# A nanobody against the strands of ribosomal protein uS17

The nanobody covers a surface of β-strands and an adjoining loop, where hydrophobic side chains lie among charged ones and exposed backbone groups. This surface belongs to small ribosomal subunit protein uS17 from Planctomycetota.

Target sequence: MSHLSEINVPEKAPRRIGIVESDARDMTRKVVINYSVKHPKYGKYIRRRTVLQVHDAKNESHNGDRVEVAECRPISKTKSWVLTRVVEKAVGSE

Starting nanobody: QVQLVESGGGLVQAEGSLRLSCLVSGDISSYNYMGWYRQAPGKQREFVARISVYGSTYYADSVRGRFTISKDNSKKTLYLQMGSLQPEDTAVYYCRLIGSSSYWGQGTQVTVSS

Modelled complex:
Amino acid sequence: MSHLSEINVPEKAPRRIGIVESDARDMTRKVVINYSVKHPKYGKYIRRRTVLQVHDAKNESHNGDRVEVAECRPISKTKSWVLTRVVEKAVGSE
Amino acid sequence: QVQLVESGGGLVQAEGSLRLSCLVSGDISSYNYMGWYRQAPGKQREFVARISVYGSTYYADSVRGRFTISKDNSKKTLYLQMGSLQPEDTAVYYCRLIGSSSYWGQGTQVTVSS
Repeated sequence: MSHLSEINVPEKAPRRIGIVESDARDMTRKVVINYSVKHPKYGKYIRRRTVLQVHDAKNESHNGDRVEVAECRPISKTKSWVLTRVVEKAVGSE
Repeated sequence: QVQLVESGGGLVQAEGSLRLSCLVSGDISSYNYMGWYRQAPGKQREFVARISVYGSTYYADSVRGRFTISKDNSKKTLYLQMGSLQPEDTAVYYCRLIGSSSYWGQGTQVTVSS
């Protein structure tokens, strides 16, 4: 069993809502948050995206799912978020 | 604030075709995909199709091969081309914008008669 089978998430840890864009890796998900910001000089909106590497120990989230993730102690160099729940499945969810 | 307005619903004969449109207004720069859902009388709302910002499409098994989702970014419009329609496709069809937040249209009725 991996040493990563249990991830302790503090109650006050920062939480984000995003979309799973890749579920190709075992226990790891690419979660994307798209947003826009107003350009400080020209005033038009500019698209931005945040890409999170998310630990999904049970492989319960899949491409297209809307998920809640929480910040945690680094699991690896690039992975410091953990899946807390699947907010809405992309297919067949109620 | 985002508004979604569906149009193109109506009464159509079985085996017929219909094209739904969804006009999106407001700031749409924060979505990941857009989609269509439907709700038949006495049933739960179900997924029909979605299209990502990059154009990748995904369909429910019940409509794959008969329905085509597409979008026109310049017109801020989402489309659903429905072919080979059957009475079981009768439902209210809803347009949806999905990201960190989610927005629903008010729906358009599609009725397929024999």

All structures and effects on binding are computed, and none has been tested experimentally. Numbering is sequential along each chain and follows no antibody scheme. Each round modifies the running best, initially the starting nanobody.

## CDR contacts across the strands

Round 1 combines p.Ser30Tyr in CDR1 with p.Arg96Leu and p.Ser101Arg in CDR3, and predicted affinity is far lower. Originally, Ser30 rests against target Tyr35, Ser101 grazes target Arg66, and Arg96 pairs with target Glu88 while lying near the like-charged Arg66. Leucine would remove that repulsion along with the salt bridge, but the variant has no reliable pose, and no single change can be blamed.

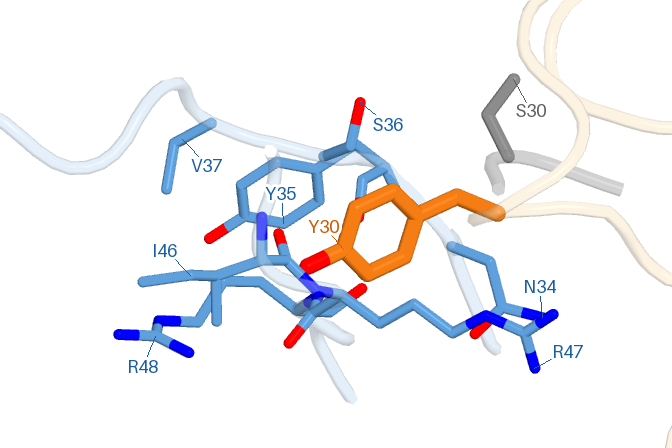
The p.Ser30Tyr change is overlaid on the earlier pose near target Tyr35, with the old side chain gray, the new one orange and target residues blue. Dashes in these pictures mark polar contacts in a single prediction; a bond that most other predictions lack is treated as absent in the text.

Round 2 makes p.Tyr33Val, p.Tyr54Phe and p.Ser100Leu, one in each CDR, and also gives much lower predicted affinity. Binder Tyr33 had covered target Ile19 and Gly64, while Tyr54 and Ser100 hydrogen-bonded to target Arg49 and the Ile17 backbone, respectively. The new contacts are uncertain, though all three replacements lack a hydroxyl.

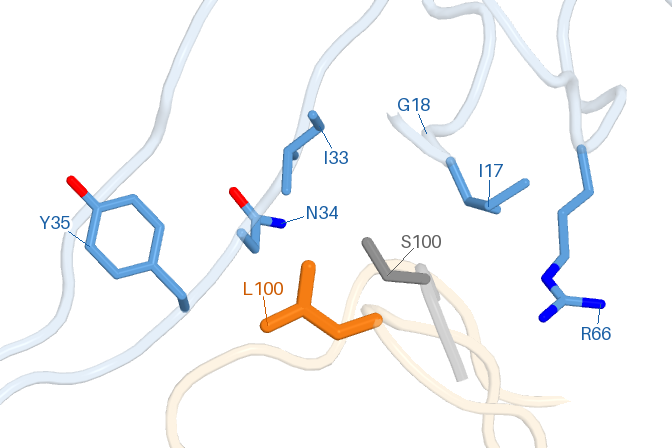
An overlay on the earlier pose shows p.Ser100Leu near target Ile17 and Arg66.

With p.Asn32Gln alone in round 3, predicted affinity falls sharply. Asn32 of CDR1 lies against target Ile19, whereas the glutamine variant cannot be placed with confidence. Since the amide is retained, the extra length may be the difficulty.

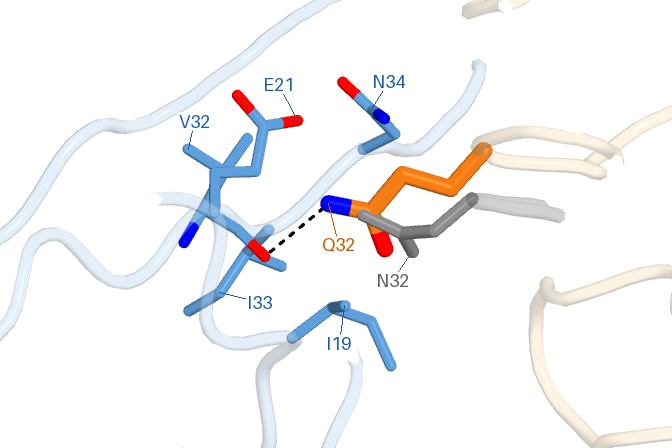
The p.Asn32Gln change appears beside target Ile19, Glu21 and Val32.

## Backbone contacts and the CDR1 edge

Round 4 introduces p.Ser100Lys, leaving predicted affinity far lower. Binder Ser100 bonds through its hydroxyl to the target's Ile17 backbone, and through its own backbone to target Arg66. Lysine yields no dependable pose, perhaps because it replaces that short hydroxyl with a long, positive side chain near an arginine.

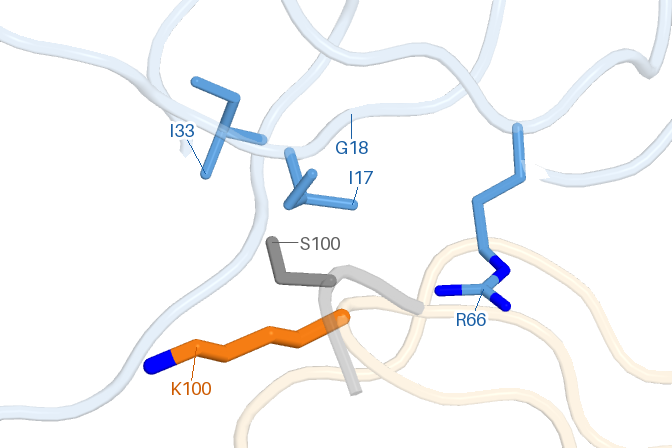
The p.Ser100Lys change is shown with target Ile17 and Arg66.

In round 5, p.Tyr31Asp in CDR1 greatly lowers predicted affinity. Tyr31 bonds to target Asn34 through its backbone, which aspartate could also do, yet the modeled placement becomes unreliable. The contacts do not explain this loss.

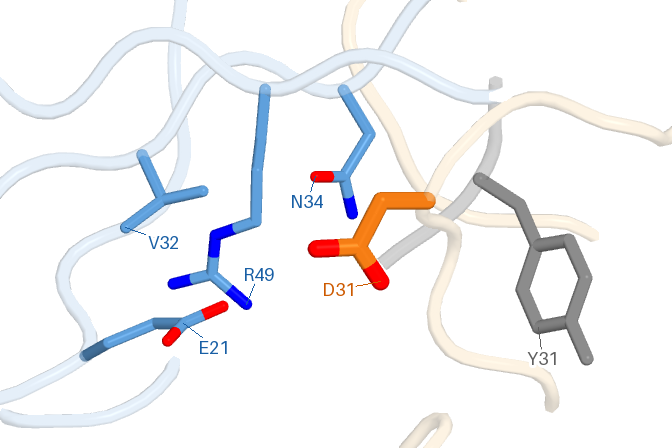
Laid onto the earlier pose, p.Tyr31Asp appears near target Asn34 and Arg49.

Round 6 tries p.Ser100Tyr, and predicted affinity is again much lower. No convincing arrangement replaces the serine's bonds to target Ile17 and Arg66. Tyrosine is neutral, so size and hydroxyl position seem a better common explanation at this site than charge.

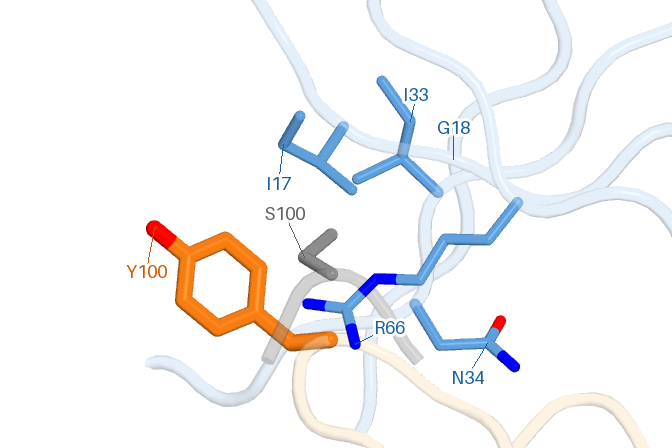
Target Ile17, Ile33 and Arg66 accompany p.Ser100Tyr.

After p.Ser30Gly in round 7, predicted affinity is essentially unchanged. Serine's packing against target Tyr35 gives way to glancing contact with Asn34 and Tyr35, suggesting that this side chain contributes little. The starting nanobody remains the running best.

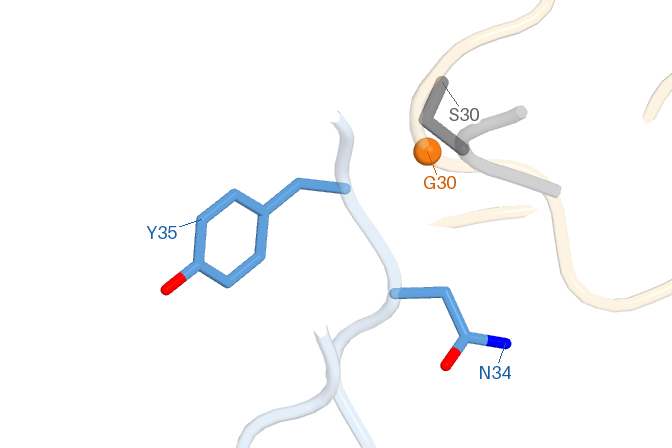
The p.Ser30Gly change sits beside target Asn34 and Tyr35.

## Around target Ile19 and Arg49

Round 8 combines p.Ser30Gly, p.Tyr54Glu and p.Ile98Leu, and predicted affinity is far higher. In CDR2, Glu54 replaces a hydrogen bond to target Arg49 with a salt bridge. In CDR3, Leu98 packs against target Ile19, which isoleucine only brushed. Gly30 again makes little contact. Because it was neutral alone, charge pairing and better hydrophobic fit are the likelier contributors, although their shares cannot be separated.

The nanobody also shifts. Its Asn32 and Ser102 gain hydrogen bonds to target Glu21 and Glu88, and framework Tyr37 takes over from Phe47 against target Val91. Hydrogen bonds from binder Asp27 to target Ser36 and from binder Gly99 to target Arg66 disappear. All three changes carry forward in the new running best.

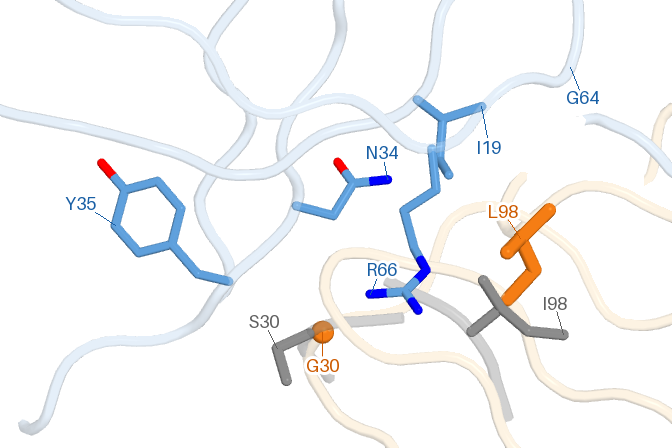
The p.Ile98Leu and p.Ser30Gly changes are shown with target Ile19, Asn34 and Tyr35.

Round 9 adds p.Gly30Tyr, p.Val53Leu and p.Ser100Thr, for a much lower predicted affinity. Binder Gly30 and Val53 had only skimmed the surface around target Asn34, while Ser100 both bonded to and packed against target Ile17. Every replacement is larger, so crowding is plausible, but there is no trustworthy pose to confirm it.

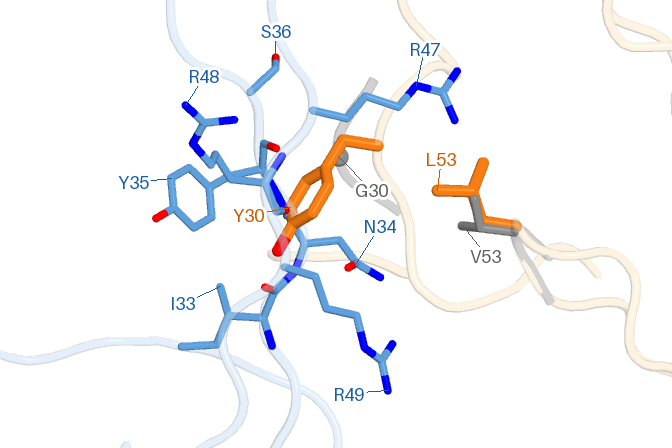
The earlier pose carries overlays of p.Gly30Tyr and p.Val53Leu near target Asn34, Tyr35 and Arg47.

Together, p.Ser29His, p.Asn32Leu and p.Tyr58Arg send predicted affinity far lower in round 10. Binder residue 29 trades its hydrogen bond to target Ser36 for contacts with Arg47, and binder Arg58 bonds to the target's Glu94 backbone. Leu32 touches a broad patch but cannot make asparagine's hydrogen bonds to target Glu21 and the Val32 backbone. Binder Ser102 also loses target Glu88. The added packing apparently fails to repay the lost polar contacts.

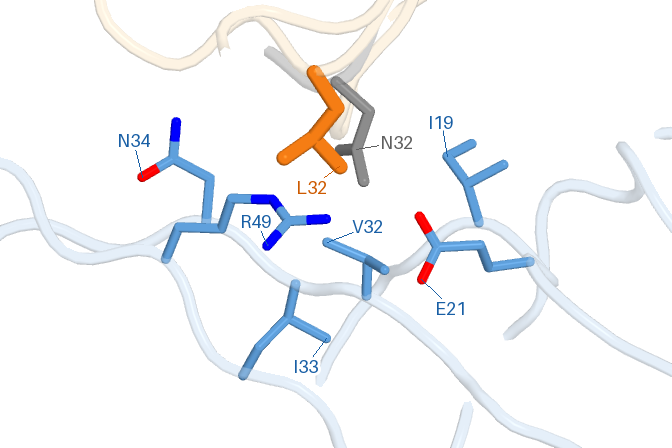
The p.Asn32Leu change is drawn among target Ile19, Glu21, Val32 and Arg49.

Round 11 makes only p.Leu98Glu, and predicted affinity drops steeply. Leucine had covered target Ile19, while the glutamate variant has no well-defined placement. Holding a carboxylate against this hydrophobic side chain probably costs too much in lost hydration.

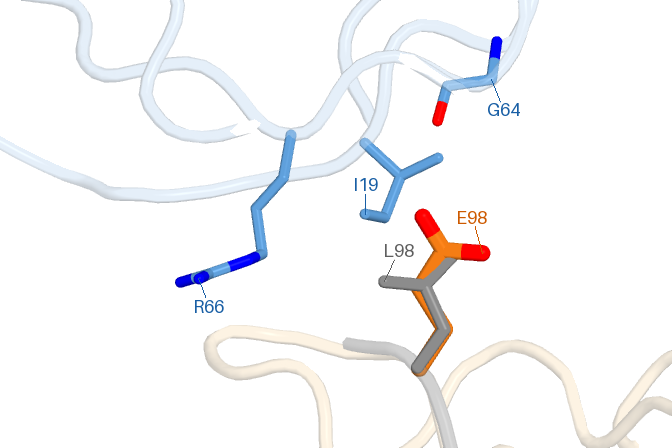
On the earlier pose, p.Leu98Glu is overlaid near target Ile19, Gly64 and Arg66.

For p.Glu54Lys, p.Leu98Arg and p.Ser100Ala in round 12, predicted affinity is far lower. The new pose is uncertain. In the old one, these changes would set a positive charge against target Arg49, put another on Ile19 and remove the hydroxyl that bonds to Ile17. Any of these could contribute.

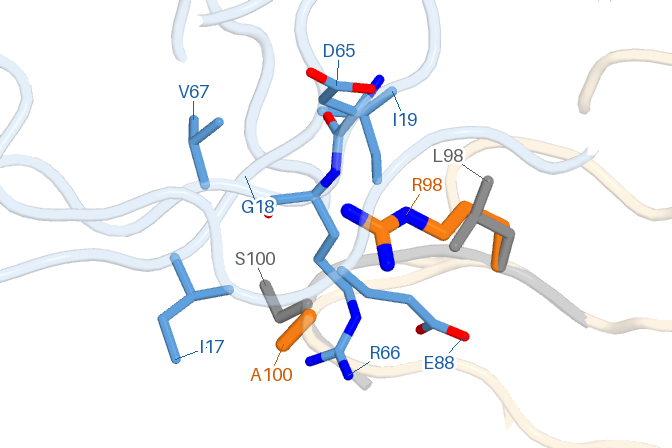
Overlaid on the earlier pose, p.Leu98Arg and p.Ser100Ala appear with target Ile17, Ile19 and Arg66.

Round 13 brings p.Gly30Ser, p.Val53Lys and p.Leu98Asn, with a large fall in predicted affinity. No reliable complex emerges. Serine and glycine were interchangeable at binder position 30 earlier, so suspicion falls on a polar Asn98 facing target Ile19, or on a lysine where Val53 grazed target Arg47.

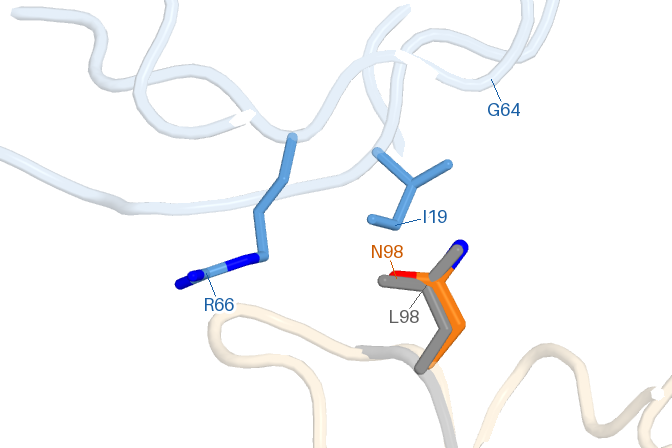
The p.Leu98Asn change is laid onto the earlier pose beside target Ile19 and Arg66.

## The flanks at target Asn34, Ser36 and Glu88

In round 14, p.Tyr31Arg leaves predicted affinity much lower. The variant cannot be positioned reliably, so the fate of the backbone bond to target Asn34 is unknown. With both charges now disfavored here, the aromatic ring may be supporting the shape of CDR1.

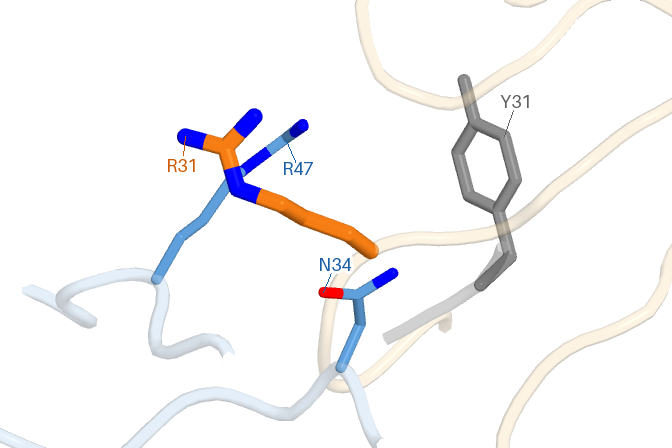
An overlay on the earlier pose places p.Tyr31Arg near target Asn34 and Arg47.

Round 15 joins p.Arg50Tyr, p.Arg96Lys and p.Gly99Trp, and predicted affinity is far below that of the running best. Binder Arg50 had rested on target Glu94, Arg96 paired with target Glu88, and Gly99 lightly touched target Ile19 and Arg66. Poorer contact with the acidic residues or tryptophan's bulk could be responsible, but the new geometry is unresolved.

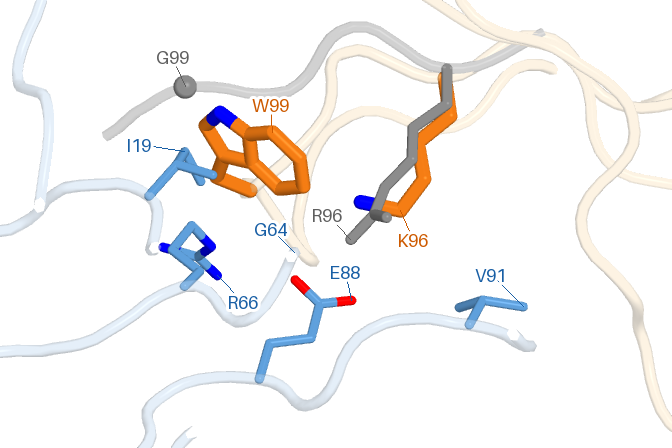
The p.Gly99Trp and p.Arg96Lys changes are overlaid on the earlier pose near target Ile19, Arg66 and Glu88.

With p.Ser29Lys in round 16, predicted affinity is higher. Serine's side-chain hydrogen bond to target Ser36 gives way to bonding from the Lys29 backbone, including a link to the backbone of Ser36. The gain may therefore reflect how CDR1 sits more than the added charge. This variant becomes the running best.

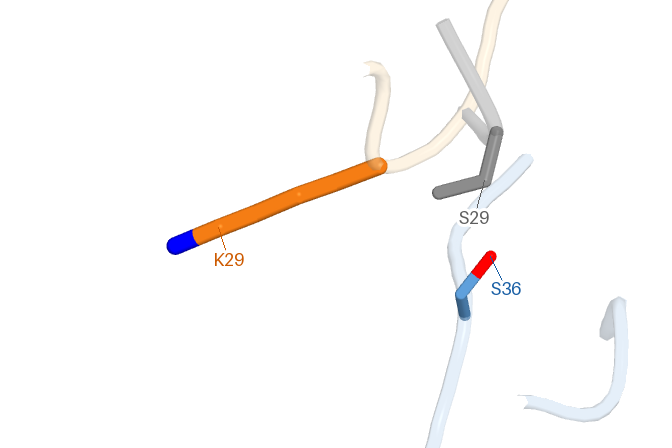
The p.Ser29Lys change is shown beside target Ser36.

## The whole interface

The best design overall carries p.Ser29Lys, p.Ser30Gly, p.Tyr54Glu and p.Ile98Leu. Its predicted affinity is far higher than the starting nanobody's, and its interface is modeled with moderate confidence.

Final sequence: QVQLVESGGGLVQAEGSLRLSCLVSGDIKGYNYMGWYRQAPGKQREFVARISVEGSTYYADSVRGRFTISKDNSKKTLYLQMGSLQPEDTAVYYCRLLGSSSYWGQGTQVTVSS

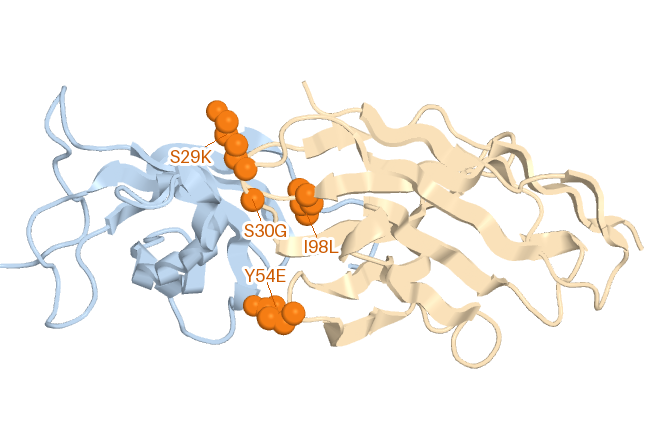
The final complex has the target in pale blue and the binder in pale orange, with side chains that differ from the start as orange spheres.

The predictions favor a hydrophobic contact surrounded by closely fitted polar ones. On the binder, that means leucine at 98 against target Ile19, an acidic residue at 54 opposite target Arg49, asparagine at 32 for target Glu21 and Val32, and serine's small hydroxyl at 100 for the target's Ile17 backbone. Binder Lys29 and Tyr31 hold target Ser36 and Asn34 through backbone bonds, while position 30 can stay small. On the other flank, binder Arg96 pairs with target Glu88 and Glu94, and framework Tyr37, Arg45 and Trp104 lie against target Val91, though no round isolates these contacts.

The predictions disfavor charge at binder position 31, extra length at 32, bulk at 100 and glutamate at 98. Combined changes also suggest, less firmly, avoiding other polar residues at 98 and the exchange of existing hydrogen bonds for hydrophobic packing.